Side-chain choices in a minibinder against a PRD domain-containing protein

How can a small helical protein cover hydrophobic side chains while also satisfying the charged and polar groups beside them? Burying a leucine or phenylalanine is generally favorable, but stripping water from a polar group is costly unless a new partner takes its place. This site on a PRD domain-containing protein from Bacillales poses both problems, across several helices and their adjoining loops.

Target sequence: MDATLKERVDLLHDTNQINDEIYHRLPGIFDEVEKYLDVILTEENAGSFASHVSVALQRISENNPVTEISDELKSVIEANPKYYQFAKEVLSAGSLNVDAEAAFITLYFCLLTGEENA

Starting minibinder, 94 residues: GRPPTRAERFVDMVVEAIVKHLEASGVASDRLVRRLRRKGRRLARRVRDAEEARVLVLLLMEVAVARNLREAERTLDEVVRKFHRFLREYRAAQ

Here is the predicted structure of the unmutated complex.
């Protein structure tokens, strides 16, 4: 994990925005994302992504995920079904509804790879 | 007016996704939504290539991370400043 991304994640944890379990999962999650997308995550390209994944995981842990997928995001996930499935795997602990949270993360994957829907 | 550019349409799509996310997470206000749409469109008109569009969108998406209205508004102000700084540095290096 890039040092400046680590600073961002440490701040989220130090300010109680994410719990210990999520904090300890994030390095592995970021490694999986880098491997799957063939990208390097840095503060410059992935700061907002890192925060969004972290806060989404926290919402899921509190049984309070976002549940509605906007029409805009429906178009994104329909165009990128493999990214959407991977986003669900990243956010899932195996049982909770992560569909809407994963839809927004799919947009981040498109931006990280430069594969933007026109 | 002229038709929107491809970059303007892309930014508009992302802004609407952010708006809907903020509404669903209970963070949005009418004022924030109007500001986000207006500032997004204004910044998008300055975009000259795909890299500038990508950076703008990534900066705007930080607003979706906000946990409350105050954070969202502060973040939106930061997006404007950060994008103008990016444009100066990026274009100077071209």
């Amino acid at each position: 994990m890039d040092a400046t991304l680590k600073e961002r994640v440490d701040l989220l944890h130090d300010t109680n925005q994410i719990n210990d379990e999520i904090y300890h999962r994030l390095p592995g999650i970021f490694d999986e994302v880098e491997k799957y997308l063939d990208v390097i995550l840095t503060e410059e390209n992935a700061g907002s992504f890192a925060s969004h994944v972290s806060v989404a995981l926290q919402r899921i842990s509190e049984n309070n995920p976002v549940t509605e997928i906007s029409d805009e995001l429906k178009s994104v996930i329909e165009a990128n079904p493999k990214y959407y499935q991977f986003a669900k795997e990243v956010l899932s602990a195996g049982s909770l509804n992560v569909d809407a949270e994963a839809a927004f993360i799919t947009l981040y994957f498109c931006l990280l790879t430069g594969e933007e829907n026109a | 007016g002229r038709p929107p550019t491809r970059a303007e349409r892309f930014v508009d799509m992302v802004v609407e996704a952010i708006v809907k996310h903020l509404e669903a997470s209970g963070v949005a206000s009418d004022r924030l939504v109007r500001r986000l749409r207006r500032k997004g469109r204004r910044l998008a008109r300055r975009v000259r290539d795909a890299e500038e569009a990508r950076v703008l969108v990534l900066l705007l998406m930080e607003v979706a991370v906000a946990r409350n209205l105050r954070e969202a508004e502060r973040t939106l102000d930061e997006v404007v400043r950060k994008f103008h700084r990016f444009l100066r540095e990026y274009r100077a290096a071209q």

All structures and outcomes here are computed rather than measured, with binding predicted from a model's assessment of the interface. Each step makes substitutions in the best binder so far, called the reference, and is compared with it.

1. Problem: With leucine in place of Phe10, is the binder predicted to hold the target more tightly or more loosely? Solution: More loosely, so the start remains the reference. On binder helix 1, phenylalanine rests against target Leu111 and Glu116. Leucine keeps only the Glu116 contact, which suggests that the ring supplies useful hydrophobic contact with Leu111.

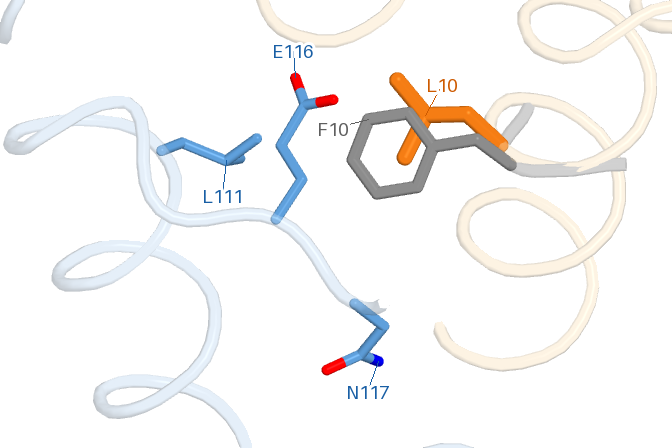
Leucine in place of Phe10 near target Leu111 and Glu116, with the old side chain gray, the new one orange and target residues blue. Here and below, any dashes link polar atoms that lie close in one sampled model; some don't hold up in repeat predictions, and the text doesn't count them.

2. Problem: How do alanine in place of Glu16 and threonine in place of Ala17 alter recognition of the target? Solution: Predicted recognition worsens, and neither is kept. On helix 1, Ala16 removes a negative charge near target Glu72, while Thr17 touches target Phe104 as well as Leu73. However, binder Val14 leaves target Leu107, and binder Arg67 loses its hydrogen bond to target Gln17. Either substitution could be responsible.

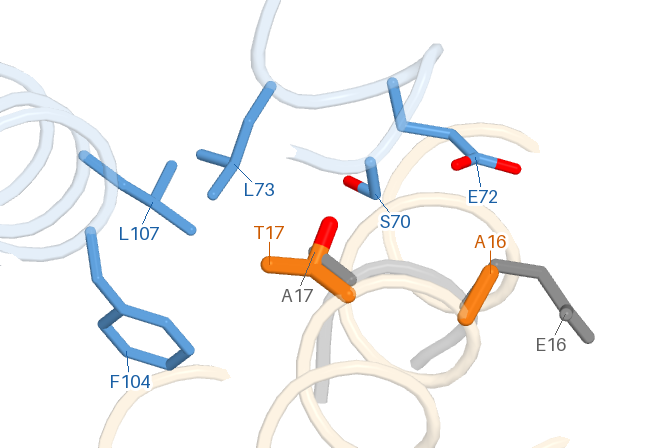
Alanine in place of Glu16 and threonine in place of Ala17, beside target Glu72, Leu73 and Phe104.

3. Problem: Would you keep or drop glutamine in place of Ala24 together with alanine in place of Leu69? Solution: Keep them; predicted binding improves, making this the reference. Ala24, on helix 1, only grazes target Val66. Glutamine lies against target Val66 and Glu68 and hydrogen-bonds to the backbone of Thr67 and Glu68, although binder Arg67 loses its bond to target Gln17. An amide suits exposed loop backbone, and binder position 69, on helix 4, makes no lasting contact, but the two effects are not separated.

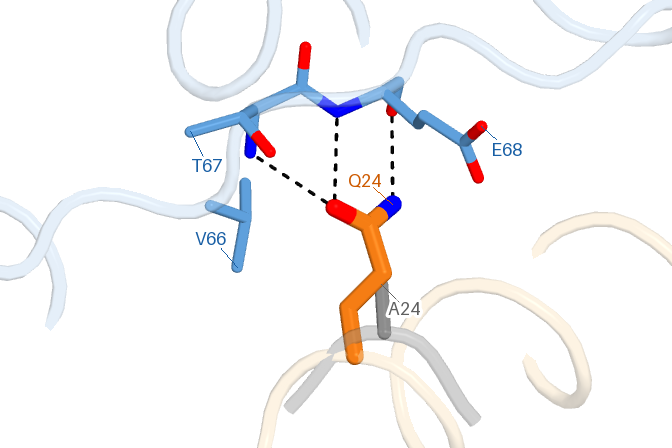
Glutamine in place of Ala24, beside target Val66, Thr67 and Glu68.

4. Problem: The budget covers only variants expected to improve binding. Does leucine in place of Ala17 qualify? Solution: It doesn't; predicted binding goes down. Alanine touches target Leu73, and leucine adds Glu72, Phe104 and Leu107. Meanwhile, the backbone of binder Met61 loses its hydrogen bond to target Tyr108. Leucine's shape may fit poorly despite the extra contacts.

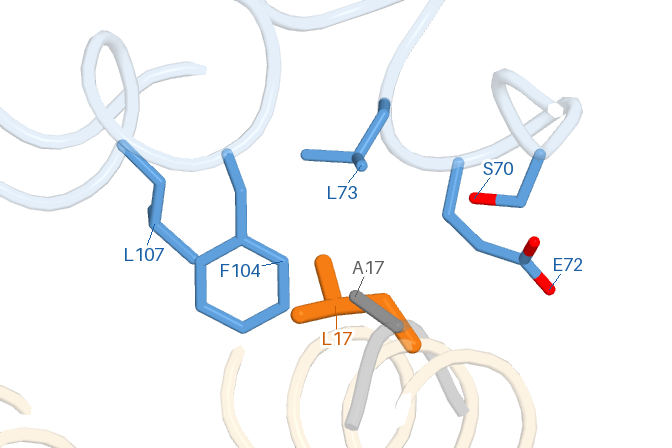
Leucine in place of Ala17, among target Glu72, Leu73, Phe104 and Leu107.

5. Problem: How does a variant with valine in place of Ala17 and lysines in place of Ala64 and Arg67 stack up against the reference? Solution: Roughly level in predicted binding, so the reference stands. Val17 adds contact with target Glu72 and Phe104, and Lys64, on helix 3, hydrogen-bonds to target His52 and Tyr108. Lys67, in a loop, scarcely reaches target Gln17, and hydrogen bonds from binder Gln24 to target Thr67 and binder Met61 to target Tyr108 disappear. Gains and losses may cancel.

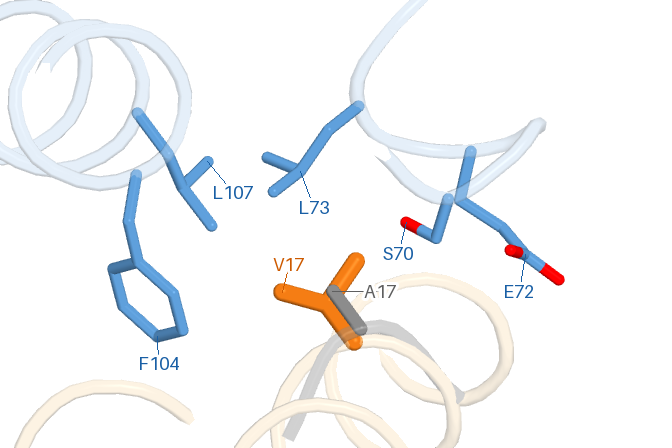
Valine in place of Ala17, near target Glu72, Leu73 and Phe104.

6. Problem: Is the binder stronger or weaker with tryptophan in place of Phe10, isoleucine in place of Met61 and leucine in place of Glu62? Solution: Far weaker, by prediction. From helix 3, Met61 spans target Phe104, Leu107, Tyr108 and Leu111, whereas the shorter, branched isoleucine reaches only Tyr108. Leu62 forfeits the salt bridge to target Arg8, and Trp10 retains only target Leu111. Reduced hydrophobic coverage probably contributes, though no substitution is tested alone.

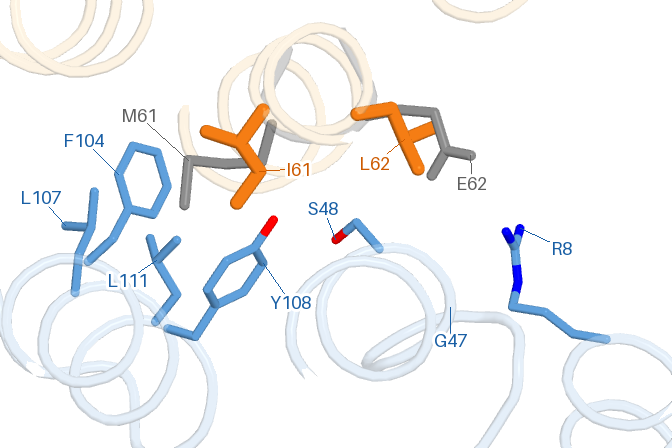
Isoleucine in place of Met61 and leucine in place of Glu62, with target Arg8, Phe104, Tyr108 and Leu111.

7. Problem: Does the binder hold more tightly or more loosely with alanine in place of Gln24, leucine in place of Val63 and arginine in place of Tyr90? Solution: Neither; it is predicted to bind about as well, and Gln24 stays. Alanine gives up the hydrogen bonds to the target loop, while positions 63 and 90, on helices 3 and 4, make no stable contact. A new salt bridge from binder Arg54 to target Glu116 may compensate, or glutamine may matter less than its contacts suggest.

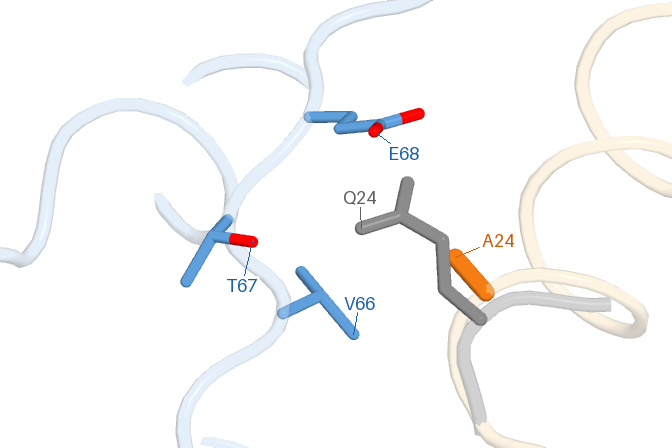
Alanine in place of Gln24, beside target Val66, Thr67 and Glu68.

8. Problem: How is recognition altered by alanine in place of Arg6, isoleucine in place of Phe10 and arginine in place of Glu62? Solution: Modelled recognition worsens greatly. Arg6, on helix 1, has little contact to lose, but Ile10 loses all of phenylalanine's packing. Arg62 replaces the partner of target Arg8 with another positive charge. Both the lost packing and the charge reversal plausibly hurt.

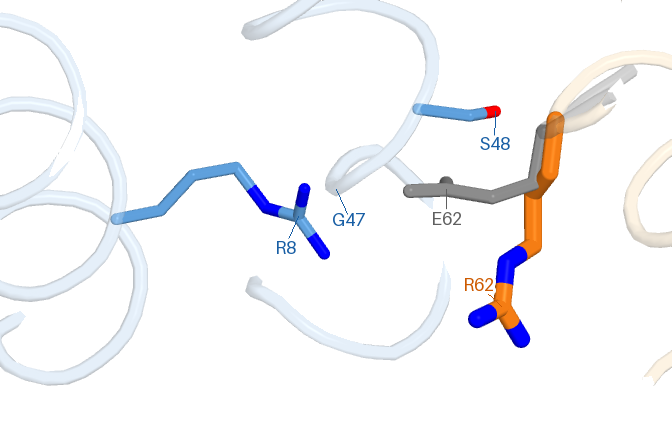
Arginine in place of Glu62, near target Arg8, Gly47 and Ser48.

9. Problem: Would you keep or drop a variant with isoleucine in place of Ala17, alanine in place of Arg67 and valine in place of Thr75? Solution: Either way; predicted binding hardly shifts, and the reference stays. Ile17 reaches the same target residues as leucine in step 4, and binder Met61 loses the same hydrogen bond. Ala67 lets go of target Gln17, while position 75, on helix 4, stays off the interface. Neither bulk nor that lost bond seems enough to explain leucine's result.

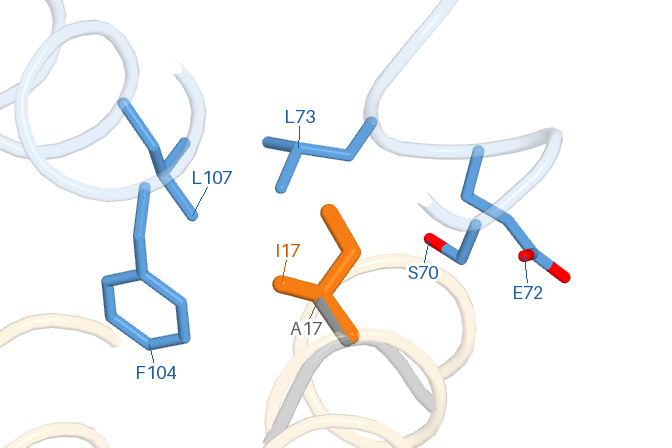
Isoleucine in place of Ala17, among target Glu72, Leu73, Phe104 and Leu107.

10. Problem: If only improvements are funded, does glycine in place of Ala17 with isoleucine in place of Lys20 qualify? Solution: It doesn't; computed binding falls sharply. In the reference, Ala17 touches target Leu73, and Lys20 lies against target Ser70 and pairs with Glu72. The variant cannot be placed reliably, so its contacts are unknown. Glycine may loosen helix 1, and isoleucine cannot form a salt bridge.

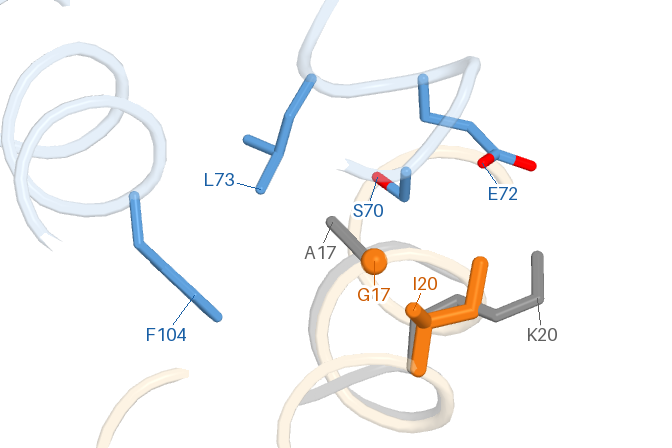
Glycine in place of Ala17 and isoleucine in place of Lys20, with target Ser70, Glu72 and Leu73.

11. Problem: How does lysine in place of Glu16 with valine in place of Arg54 compare with the reference? Solution: About level in predicted binding, and neither is adopted. Lys16 still touches target Glu72 and removes the like-charge pairing, but forms no salt bridge. Position 54, on helix 3, only brushes the target before and after. The apparent repulsion at Glu16 may cost little.

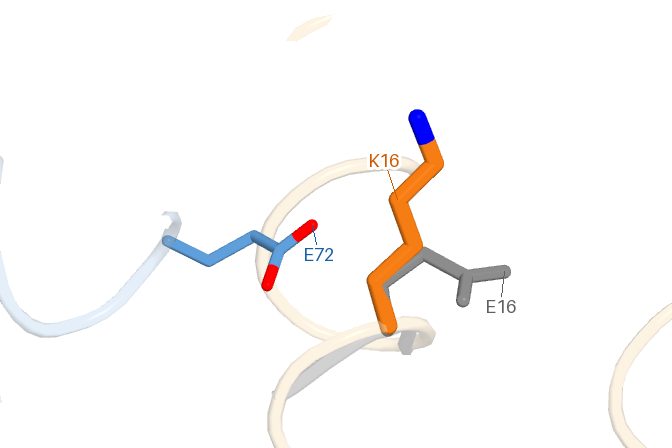
Lysine in place of Glu16, beside target Glu72.

12. Problem: Does threonine in place of Ser25 make a stronger or weaker binder? Solution: Stronger, by prediction, and it becomes the reference. Serine at this helix 1 position has no persistent contact, whereas threonine rests against target Arg59. As this is the only substitution, the added methyl group probably helps by providing that packing.

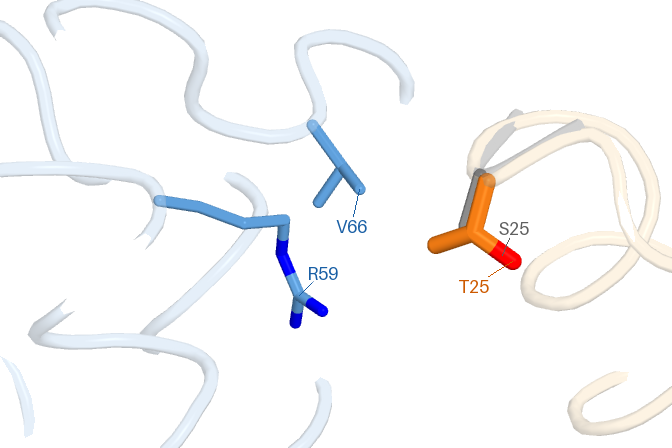
Threonine in place of Ser25, near target Arg59 and Val66.

13. Problem: Is binding tighter or looser with proline in place of Ala7, serine in place of Val57 and tyrosine in place of Glu62? Solution: It is predicted to be tighter, and all three enter the reference. Tyr62 gives up the salt bridge to target Arg8, keeps the packing and backbone hydrogen bond at target Ser48, and adds Gly47. A flat ring may suit the backbone that glycine leaves exposed. Ser57, on helix 3, still touches target Leu111, and Pro7, on helix 1, makes no regular contact. The credit cannot be divided.

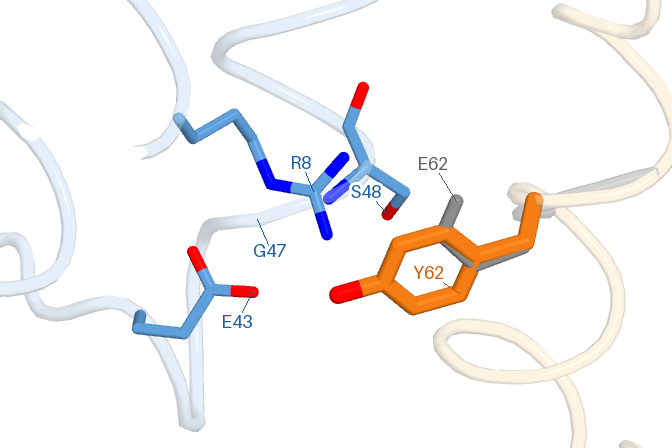
Tyrosine in place of Glu62, with target Arg8, Gly47 and Ser48.

14. Problem: What do lysine in place of His21 and leucine in place of Tyr62 do to recognition? Solution: Predicted recognition becomes much worse. Lys21, on helix 1, keeps histidine's contacts with target His52 and Phe104 and gains a salt bridge to Glu101, but brings positive charge close to target Arg59. Leu62 loses target Gly47 and the hydrogen bond to Ser48, and binder Gln24 partly releases the target loop. Repulsion and lost contacts may together outweigh the new bridge.

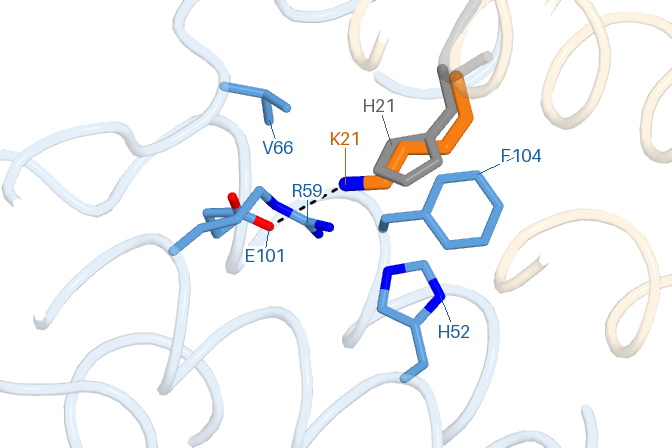
Lysine in place of His21, among target His52, Arg59, Glu101 and Phe104.

15. Problem: Would you keep or drop aspartate in place of Met61 with tyrosine in place of Ala64? Solution: Drop them; predicted binding suffers badly. No dependable arrangement of the complex emerges, so any explanation rests on the reference. Aspartate would put a charge against the hydrophobic patch that Met61 covers, and tyrosine might crowd target Phe104 where alanine fits.

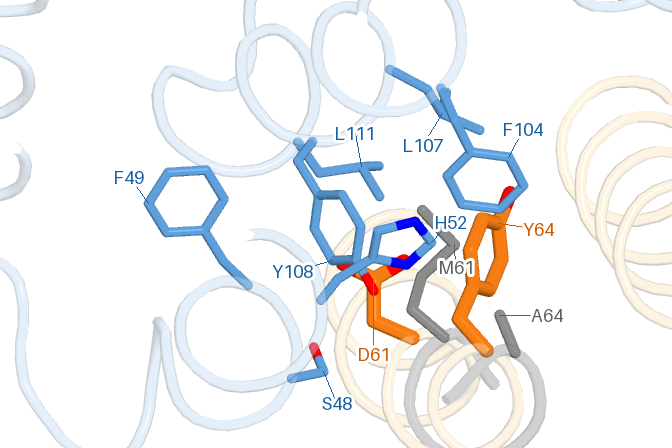
Aspartate in place of Met61 and tyrosine in place of Ala64, laid onto the reference pose near target Phe104, Leu107, Tyr108 and Leu111.

16. Problem: On a budget reserved for improvements, do glycine in place of Ala17, methionine in place of Lys20 and tyrosine in place of Leu58 qualify? Solution: They don't; expected binding drops steeply. Gly17 loses target Leu73, and Met20 loses the salt bridge to target Glu72. On helix 3, Tyr58 leaves target Leu111 and Ser48 for Asn45 and hydrogen bonds to the backbone of Glu44 and Gly47. The resemblance to step 10 points toward positions 17 and 20 without distinguishing them.

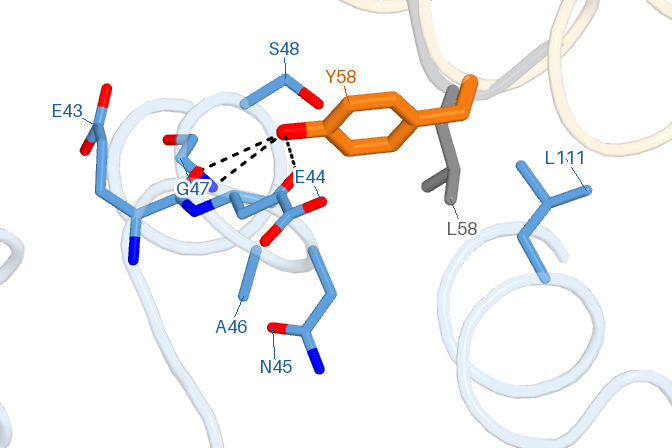
Tyrosine in place of Leu58, near target Glu44, Asn45, Gly47 and Leu111.

17. Problem: How does glutamate in place of Tyr62 with threonine in place of Arg67 stack up? Solution: Roughly level in computed binding, so the reference is retained. Glu62 recovers the salt bridge to target Arg8 while losing Gly47 and the hydrogen bond to Ser48. Thr67 only skims target Gln17. Glutamate and tyrosine seem comparable here, which cautions against crediting step 13 to tyrosine alone.

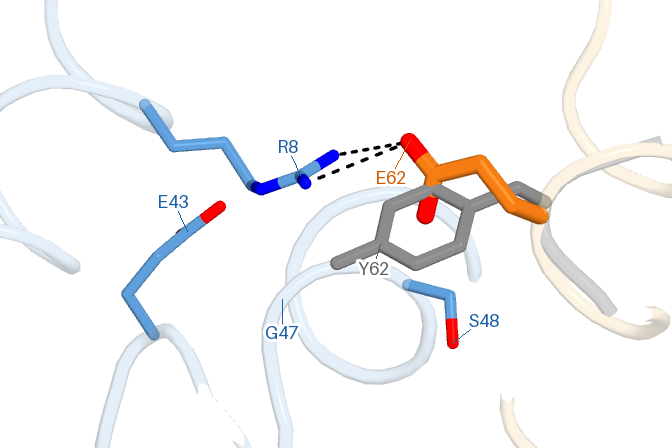
Glutamate in place of Tyr62, with target Arg8, Gly47 and Ser48.

18. Problem: Is the binder stronger or weaker with phenylalanines in place of Leu58 and Tyr62 and threonine in place of Ala64? Solution: Weaker, by prediction. Phe58 adds target Asn45 and Leu112, and Thr64 hydrogen-bonds to target His52. Phe62 gains contact with target Arg8 but, lacking a hydroxyl, loses the bond to the Ser48 backbone. That loss may matter, though the contacts do not settle the cause.

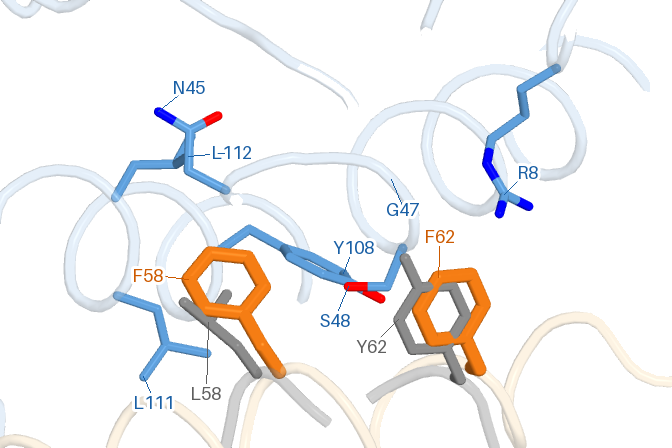
Phenylalanines in place of Leu58 and Tyr62, near target Arg8, Asn45, Ser48 and Leu112.

19. Problem: Does phenylalanine in place of Pro7 make the binder hold more tightly or more loosely? Solution: Neither; predicted binding is about the same, and proline stays. Neither side chain engages the target consistently, which probably explains the tolerance. Binder Met61 loses its backbone hydrogen bond to target Tyr108 at no evident cost.

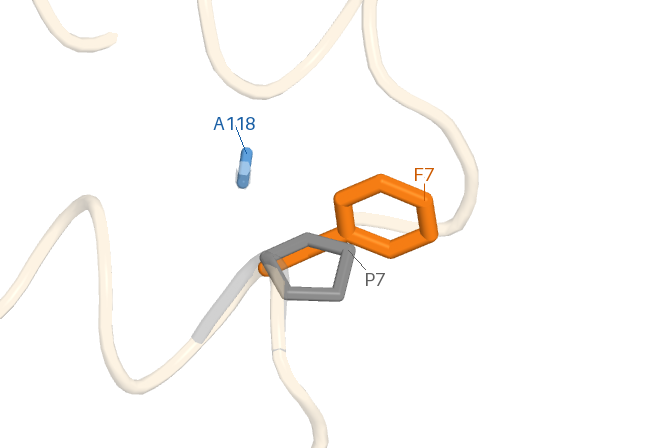
Phenylalanine in place of Pro7, with target Ala118.

The best design overall comes from step 13. It carries Pro7, Gln24, Thr25, Ser57, Tyr62 and Ala69, has a confidently modelled interface, and is predicted to bind far better than the start.

Final sequence: GRPPTRPERFVDMVVEAIVKHLEQTGVASDRLVRRLRRKGRRLARRVRDAEEARVLSLLLMYVAVARNAREAERTLDEVVRKFHRFLREYRAAQ

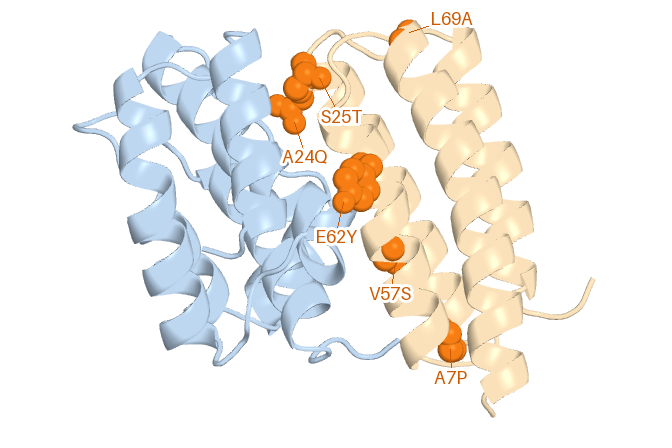
The whole final complex, with the target pale blue, the binder pale orange and side chains that differ from the start as orange spheres.

What does this target want from a binder? The predictions favor hydrophobic coverage from helices 1 and 3: flexible Met61 across target Phe104, Leu107, Tyr108 and Leu111, supported by Phe10, Val14 and Leu58. Alanine suffices at binder position 17, where valine and isoleucine are tolerated in combination with other substitutions.

Around that center, they favor Lys20 paired with target Glu72, His21 against target His52 and Phe104, and Thr25 against target Arg59. Gln24 suits the backbone of the target loop but appears replaceable. Binder position 62 does best with a side chain that finds a polar partner, either tyrosine or glutamate.

The predictions argue against leucine at binder position 10 or 17. With less certainty, because these substitutions come in groups, they also disfavor glycine at 17 with a nonpolar residue at 20, lysine at 21, isoleucine or aspartate at 61, aromatic rings at 58, and arginine, leucine or phenylalanine at 62.